# Editing a minibinder against bacterial ribonuclease HII

An arginine on a helix of bacterial ribonuclease HII, an enzyme that cleaves RNA in RNA–DNA hybrids, stood out at this site: the starting 85-residue minibinder met it with both aromatic rings and acidic side chains. Every structure and binding effect described here was predicted by computation, and none was measured.

Target sequence: MRQERWTKGRVMEQLREWVAKGRTVVGIDEAGRGPLAGPVVAAAILLPPAPSPLHDLLFTEPPLLQDSKKLTPQEREQAVRWLKRCGACFAVGKASPAEIDRLNIRRATLLAMRRAVQRLQHKTVGCSIDLALVDGDALGDLGVEAVFVIDGDEVCPLISAASIIAKVARDRVMVAYDRRYPHYGFAQHKGYPTRQHLEALRRFGPCPIHRRSFAPMRIHADDRP

Starting binder sequence: MDKVDEFIEQFKFLLEQVKSGEMSPSTFAYGAWDLNDEILFYLTDDGSSDSHSSSDEEVDILFELFQLVDERALKYLDEYEKNNE

This is the structural model for those sequences.
Amino acid sequence: MRQERWTKGRVMEQLREWVAKGRTVVGIDEAGRGPLAGPVVAAAILLPPAPSPLHDLLFTEPPLLQDSKKLTPQEREQAVRWLKRCGACFAVGKASPAEIDRLNIRRATLLAMRRAVQRLQHKTVGCSIDLALVDGDALGDLGVEAVFVIDGDEVCPLISAASIIAKVARDRVMVAYDRRYPHYGFAQHKGYPTRQHLEALRRFGPCPIHRRSFAPMRIHADDRP
Amino acid sequence: MDKVDEFIEQFKFLLEQVKSGEMSPSTFAYGAWDLNDEILFYLTDDGSSDSHSSSDEEVDILFELFQLVDERALKYLDEYEKNNE
Repeated sequence: MRQERWTKGRVMEQLREWVAKGRTVVGIDEAGRGPLAGPVVAAAILLPPAPSPLHDLLFTEPPLLQDSKKLTPQEREQAVRWLKRCGACFAVGKASPAEIDRLNIRRATLLAMRRAVQRLQHKTVGCSIDLALVDGDALGDLGVEAVFVIDGDEVCPLISAASIIAKVARDRVMVAYDRRYPHYGFAQHKGYPTRQHLEALRRFGPCPIHRRSFAPMRIHADDRP
Repeated sequence: MDKVDEFIEQFKFLLEQVKSGEMSPSTFAYGAWDLNDEILFYLTDDGSSDSHSSSDEEVDILFELFQLVDERALKYLDEYEKNNE
């Protein structure tokens, strides 16, 4: 289990080398470790071969992917449609609030990432992943060789693409839950501990998708007989 | 309601395949999540005028289906993951 702090230049050199050698590399990131409600969602995206429209995009036109933190929700949706049009091969995995409560958030995040990788391997019949580049701190064994890249979504366009995919997928789930549980503001805050969300928890208590192991819900659970 | 029936039939097919052994637990779970991605897209797509006017009844049914599909996917994933430790 490796953890690295690479520069953008170093990452781009490595990606070019791996493409030239025909290595099968995936980028991985998650969304939703911090929220009080909903799943943690991970995405895995395959490094495209050369030549391809997505390959050229990653190496010559990365600004949309590297500016993902500044994108509106609509722009992130557009970016995913754009990735699909360019032939991106990706998959999403998730871990439920119940699994987060049973495992803890770090282990559930790792589980979501493993599921994204396995789902991607299933979509790419005969695909053997040589290496996974994963955003952030080392979490554990993914079932494939992995490098955890500190601030990877800022320096690696492949990880940045995974970040967008995970965020879009998770946001869709939270918007849908806003219809079922309309008192909490899930469409706006996506389950994060905003003032609106905490006030709703005070007034209405937790709903079924709240993470019972997280501090606000643990206080409510401690009040039960 | 035509769209709701289509999603239900797709889920029924997936269940038949995994129960018969024609489909592995992991393949079922991934297929179920693919179905749920389509359900979520249908429920949340406010950019399509040709399919955006779901009734409140359809929305309730589709959300219940989404949760059931997800529960079954997670059940089979848990079984697969235990057997492949």

That arginine, target R119, formed salt bridges with D34 and D37 of the binder's second helix, while Y30 and W33 lay against it. Farther along, binder L40 touched target V173. On the binder's third helix, F63 rested on target A176, Y177 and R180, and E64, D70 and E81 paired with target R180, K94 and R115, respectively. Each mutant was made from the best design so far, and edited positions always refer to the binder.

## Mutant 1

Y to Q at position 30 and D to W at position 34 sharply reduced predicted binding. Binder Y30 had lain against target Q118, R119 and H122, and D34 had paired with R119. The mutant could not be placed reliably, perhaps because that arginine lost a ring and a countercharge together.

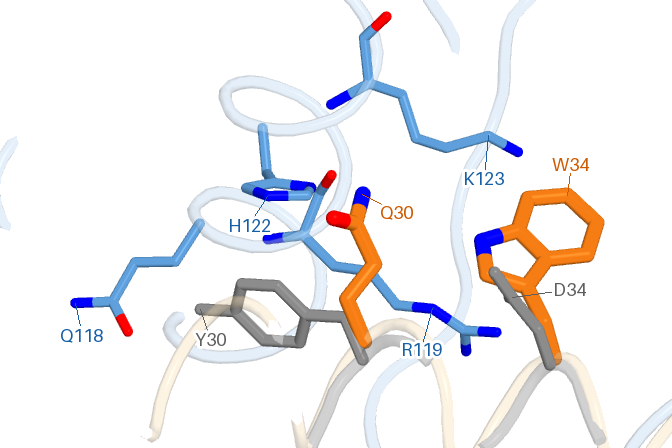
Y to Q at position 30 and D to W at position 34, overlaid on the earlier pose near target Q118, R119 and H122, with old side chains gray, new ones orange and target residues blue. These views use one predicted model apiece and draw its polar contacts as dashes; a bond that most other predictions lack is treated as absent in the text.

## Mutant 2

With W to L at position 33 and L to T at position 40, the mutant scored far below the starting design and had no dependable binding mode. Binder W33 had spanned target G93, K94, R115 and R119, a surface probably too broad for leucine. Threonine also offered less hydrocarbon to target V173.

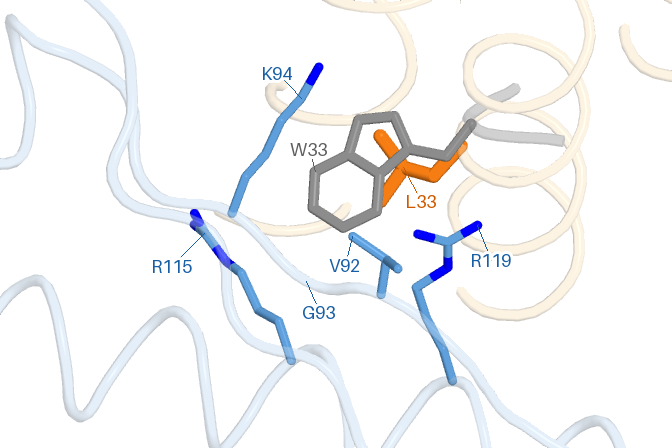
W to L at position 33, beside target G93, K94, R115 and R119.

## Mutant 3

Y to D at position 30 and Q to Y at position 67 gave much lower predicted affinity and an uncertain complex. Aspartate might have complemented target R119 in charge, but it lacked tyrosine's flat packing surface. Binder Q67 had only grazed target Y177, R180 and Y181, and its share in the loss was unknown.

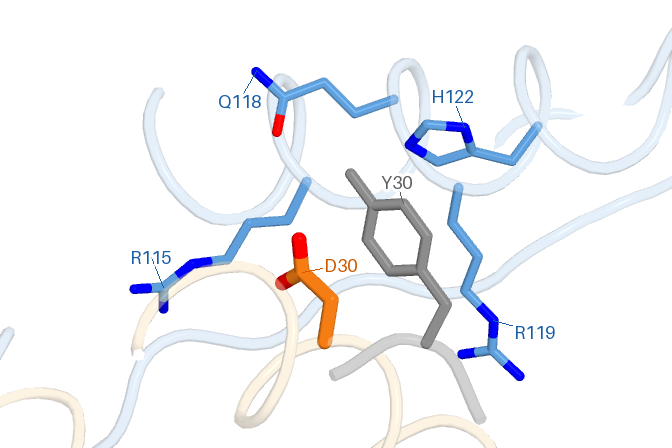
Y to D at position 30, near target Q118, R119 and H122.

## Mutant 4

The edits were L to V at position 40, T to G at position 44, D to N at position 56 and E to R at position 64. Predicted affinity decreased steeply, leaving no trustworthy placement. Arginine would be expected to repel target R180, the former partner of binder E64. Valine's shorter reach toward target V173 and glycine's tendency to loosen helices may also have contributed.

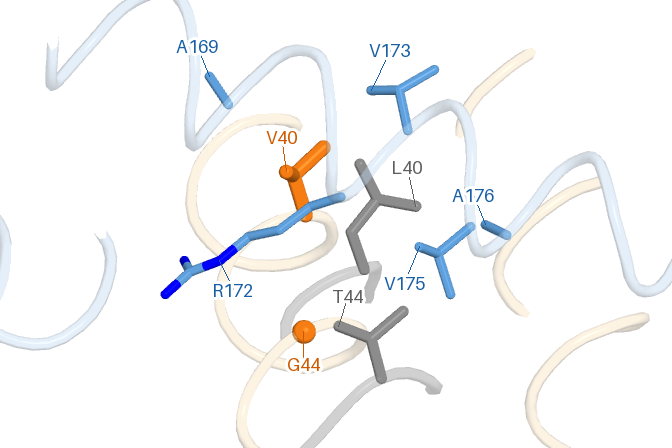
L to V at position 40 and T to G at position 44, near target R172, V173, V175 and A176.

## Mutant 5

T to S at position 27, L to I at position 40, D to E at position 56 and Q to N at position 67 were predicted to impair binding severely. Binder T27 had hydrogen-bonded to target H122, and L40 had met target V173. Isoleucine's different branching may have fitted poorly, but without a reliable complex, the contacts did not explain so large a loss from such conservative edits.

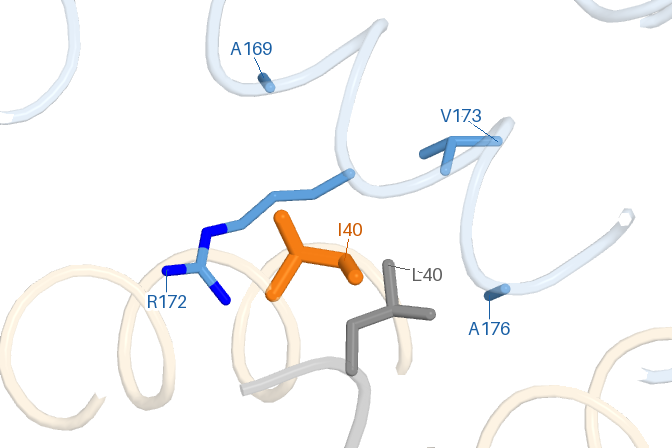
L to I at position 40, near target R172, V173 and A176.

## Mutant 6

This mutant combined Y to R at position 30, F to P at position 63, E to M at position 64 and F to M at position 66. It scored far below the start, with its position unresolved. Plausible causes included a positive charge beside target R119, a proline within the third helix, and the removal of a ring and an acid facing target R180.

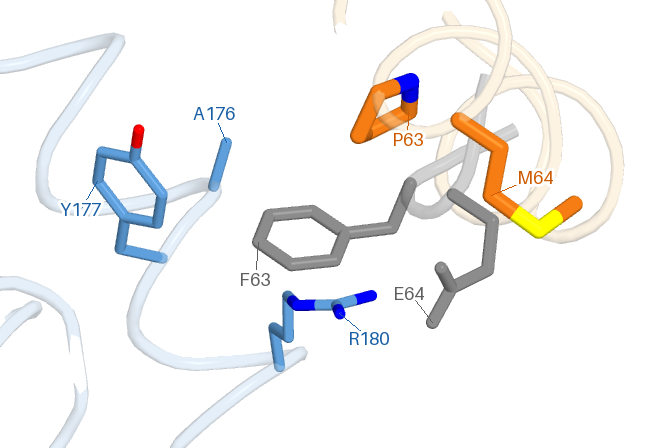
F to P at position 63 and E to M at position 64, beside target A176, Y177 and R180.

## Mutant 7

A single edit, Y to W at position 80, greatly reduced predicted binding and left the docking uncertain. Binder Y80 had only brushed target Q118, so its contacts did not account for the result. The larger ring may have disturbed the binder's own packing.

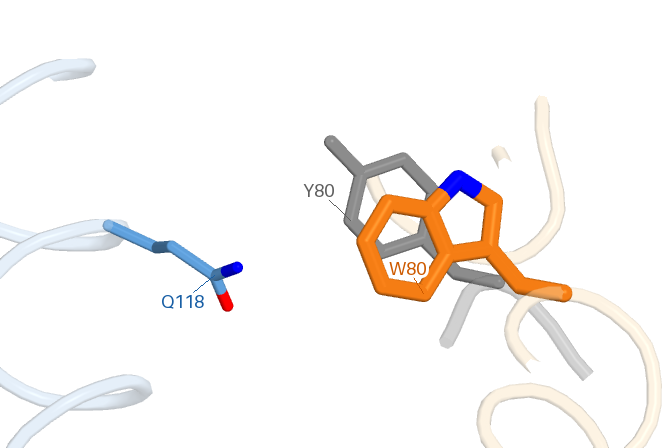
Y to W at position 80, near target Q118.

## Mutant 8

After V to I at position 4, W to L at position 33, L to T at position 40 and N to E at position 83, predicted affinity was far lower, and no credible complex emerged. Binder V4 and N83 had lacked lasting target contacts. The other two edits had sufficed for a large loss in mutant 2, again suggesting weakened packing.

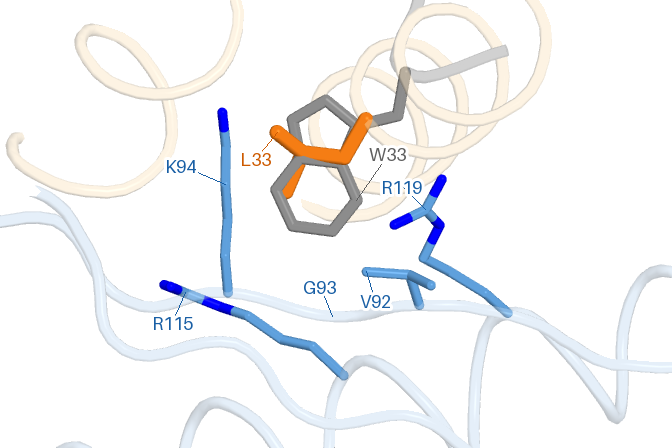
W to L at position 33, with target V92, G93, K94, R115 and R119.

## Mutant 9

D to S at position 37, L to F at position 40, D to R at position 70 and L to T at position 74 strongly decreased predicted affinity. The new contacts could not be established. The edits removed acids that had paired with target R119 and K94 and put a like charge near the lysine, probably a poor match for this basic surface.

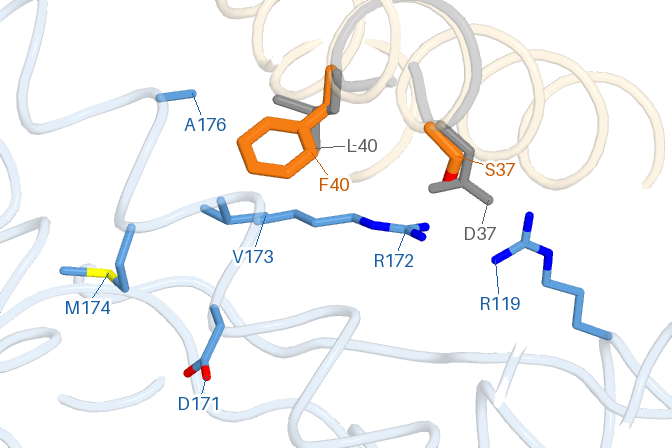
L to F at position 40 and D to S at position 37, overlaid on the earlier pose near target R119, R172 and V173.

## Mutant 10

W to I at position 33 and E to W at position 81 were predicted to impair binding greatly, so the starting design remained the best so far. Both original residues had engaged target R115, one by packing and one by charge. Their joint removal may explain why no settled orientation was found.

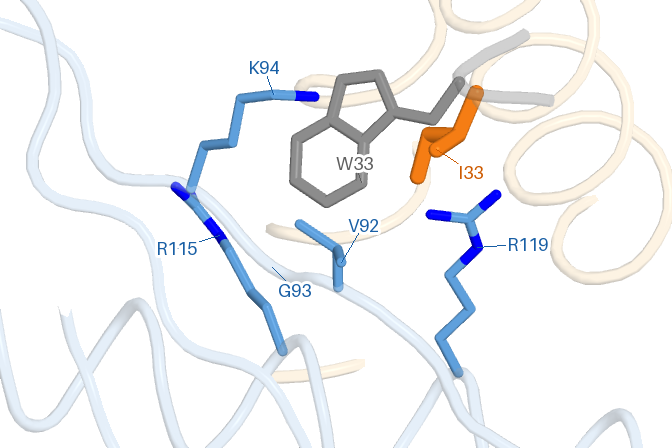
W to I at position 33, beside target G93, K94, R115 and R119.

## Mutant 11

F to E at position 41 and D to R at position 78 improved predicted binding, and both were carried forward. Binder F41 had made no persistent target contact, whereas E41 formed a salt bridge with target K84. Binder D78 had skimmed target R102, whereas R78 paired with target E99. Each new residue thus met an opposite charge, and either or both could have supplied the gain.

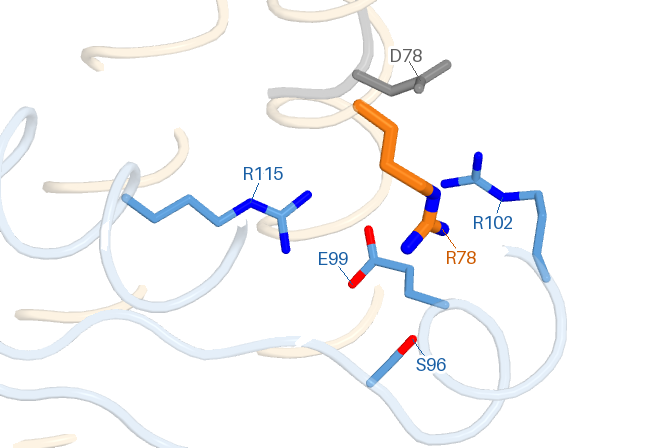
D to R at position 78, near target E99, R102 and R115.

## Mutant 12

With Q to F at position 67, predicted affinity increased over mutant 11, making this the best design so far. Binder Q67 had rested on target Y177, while F67 also covered A176 and R180, and binder E64 regained its salt bridge to R180. The ring probably suited the nonpolar surface of these side chains, including the arginine's stem. Mutant 3 had also placed a ring here, but its loss of binder Y30 could have masked any benefit.

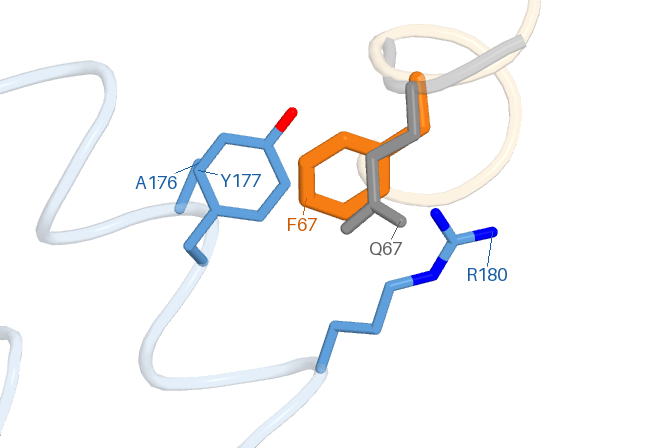
Q to F at position 67, beside target A176, Y177 and R180.

## Mutant 13

The mutant carrying D to S at position 60, F to P at position 63, R to K at position 78 and Y to E at position 80 scored below mutant 12 and was dropped. Binder S60 lost the salt bridge to target R179, and P63 still touched R179 but no longer A176. Binder F66 also left A176, although it and L40 gained contact with target V173. Since binder K78 still paired with target E99, the losses around A176 and R179, or helix strain from proline, seemed likelier causes.

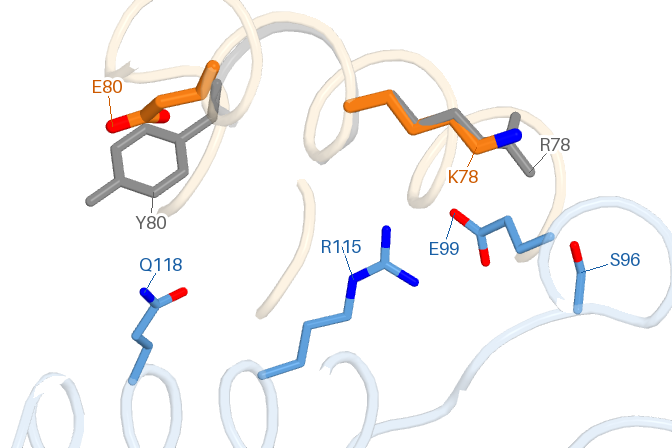
R to K at position 78 and Y to E at position 80, near target E99, R115 and Q118.

## Mutant 14

L to M at position 74 left predicted binding essentially unchanged, and mutant 12 was retained. Both hydrophobic side chains made only glancing contact with target K94, S96, E99 and R115. Binder R78 no longer sat close to the like charge of target R102, but this brought no evident benefit.

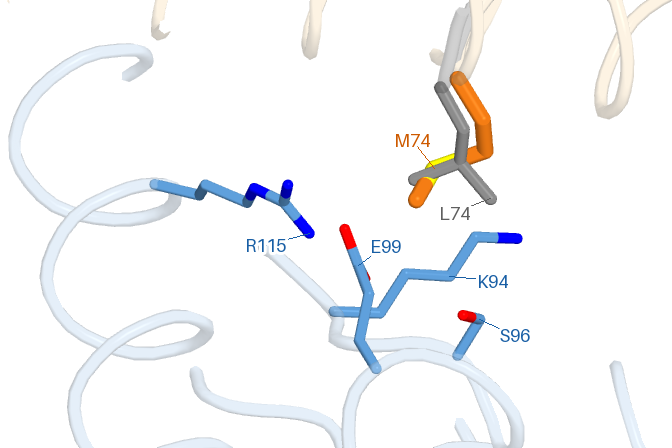
L to M at position 74, near target K94, S96, E99 and R115.

## Mutant 15

With D to R at position 56 and V to A at position 59, the mutant scored about level with mutant 12 and was not kept. Position 56 stayed at the fringe of target R179 with either charge, while alanine gave up most of valine's packing there. Neither contact appeared to contribute much.

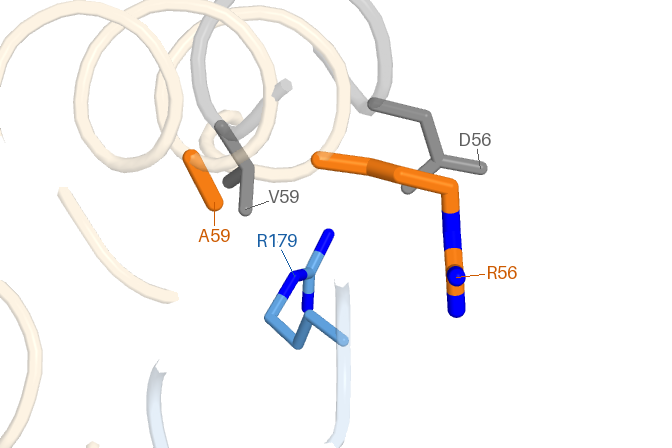
V to A at position 59 and D to R at position 56, near target R179.

## Mutant 16

S to N at position 26, T to E at position 27, D to V at position 46 and S to I at position 51 made no clear difference to predicted affinity, so mutant 12 stood. Binder E27 leaned on target H122 as threonine had. The other positions had no consistent target contact before or after, which probably explained their tolerance.

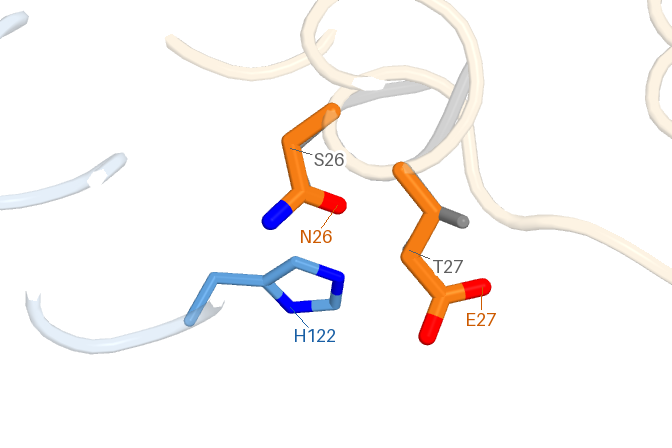
T to E at position 27 and S to N at position 26, near target H122.

## Mutant 17

D to E at position 37, L to H at position 43, S to E at position 48 and L to M at position 74 gave higher predicted affinity than mutant 12, and all were kept. Binder E37 preserved the salt bridge to target R119. At previously unengaged positions, E48 paired with target R81 and H43 lightly touched target V175. Elsewhere, binder D45 also paired with R81, while L40 and E41 settled against target V173 and R172, respectively. M74 stayed peripheral and had been neutral alone. The pairing around R81 was therefore a plausible source of the gain, though no mutant isolated it.

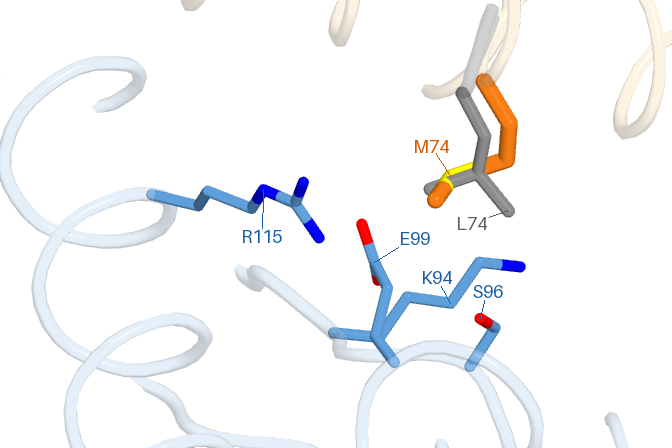
L to M at position 74, with target K94, S96, E99 and R115.

## The final design and what the predictions favored

Mutant 17, which included the edits of mutants 11 and 12, was the best overall. It scored far above the start, and its interface was modelled with confidence.

Final binder sequence: MDKVDEFIEQFKFLLEQVKSGEMSPSTFAYGAWDLNEEILEYHTDDGESDSHSSSDEEVDILFELFFLVDERAMKYLREYEKNNE

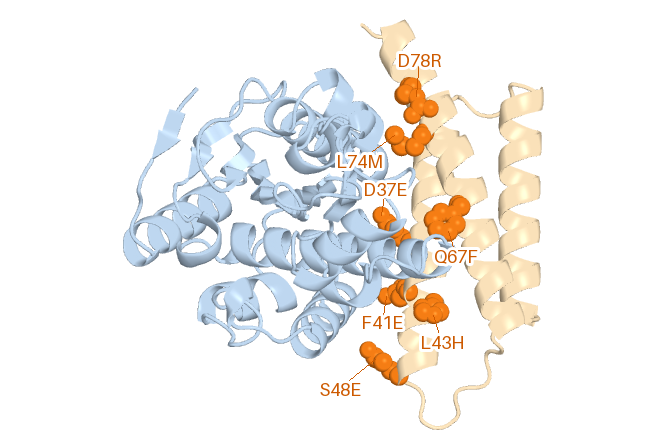
The whole final complex, with the target pale blue, the binder pale orange and side chains that differed from the start as orange spheres.

The predictions favored aromatic packing surrounded by acids on this largely basic surface. Binder Y30 and W33 covered the region around target R119, L40 met target V173, and F63, F66 and F67 gathered around target A176. Of the edits, only phenylalanine at position 67 was shown to improve predicted binding on its own. The favored acids sat at binder positions 34 and 37 for target R119, 41 for K84, 45 and 48 for R81, 60 for R179, 64 for R180, 70 for K94 and 81 for R115. Position 78 instead suited a positive side chain, facing target E99.

Binder positions 26, 27, 46, 51, 56, 59 and 74 tolerated at least some change. The predictions argued against tryptophan at position 80 and, with less certainty because those edits came in groups, against replacing Y30, W33 or L40, putting proline in the third helix, or removing or reversing the charges facing target R119, K94, R115 and R180.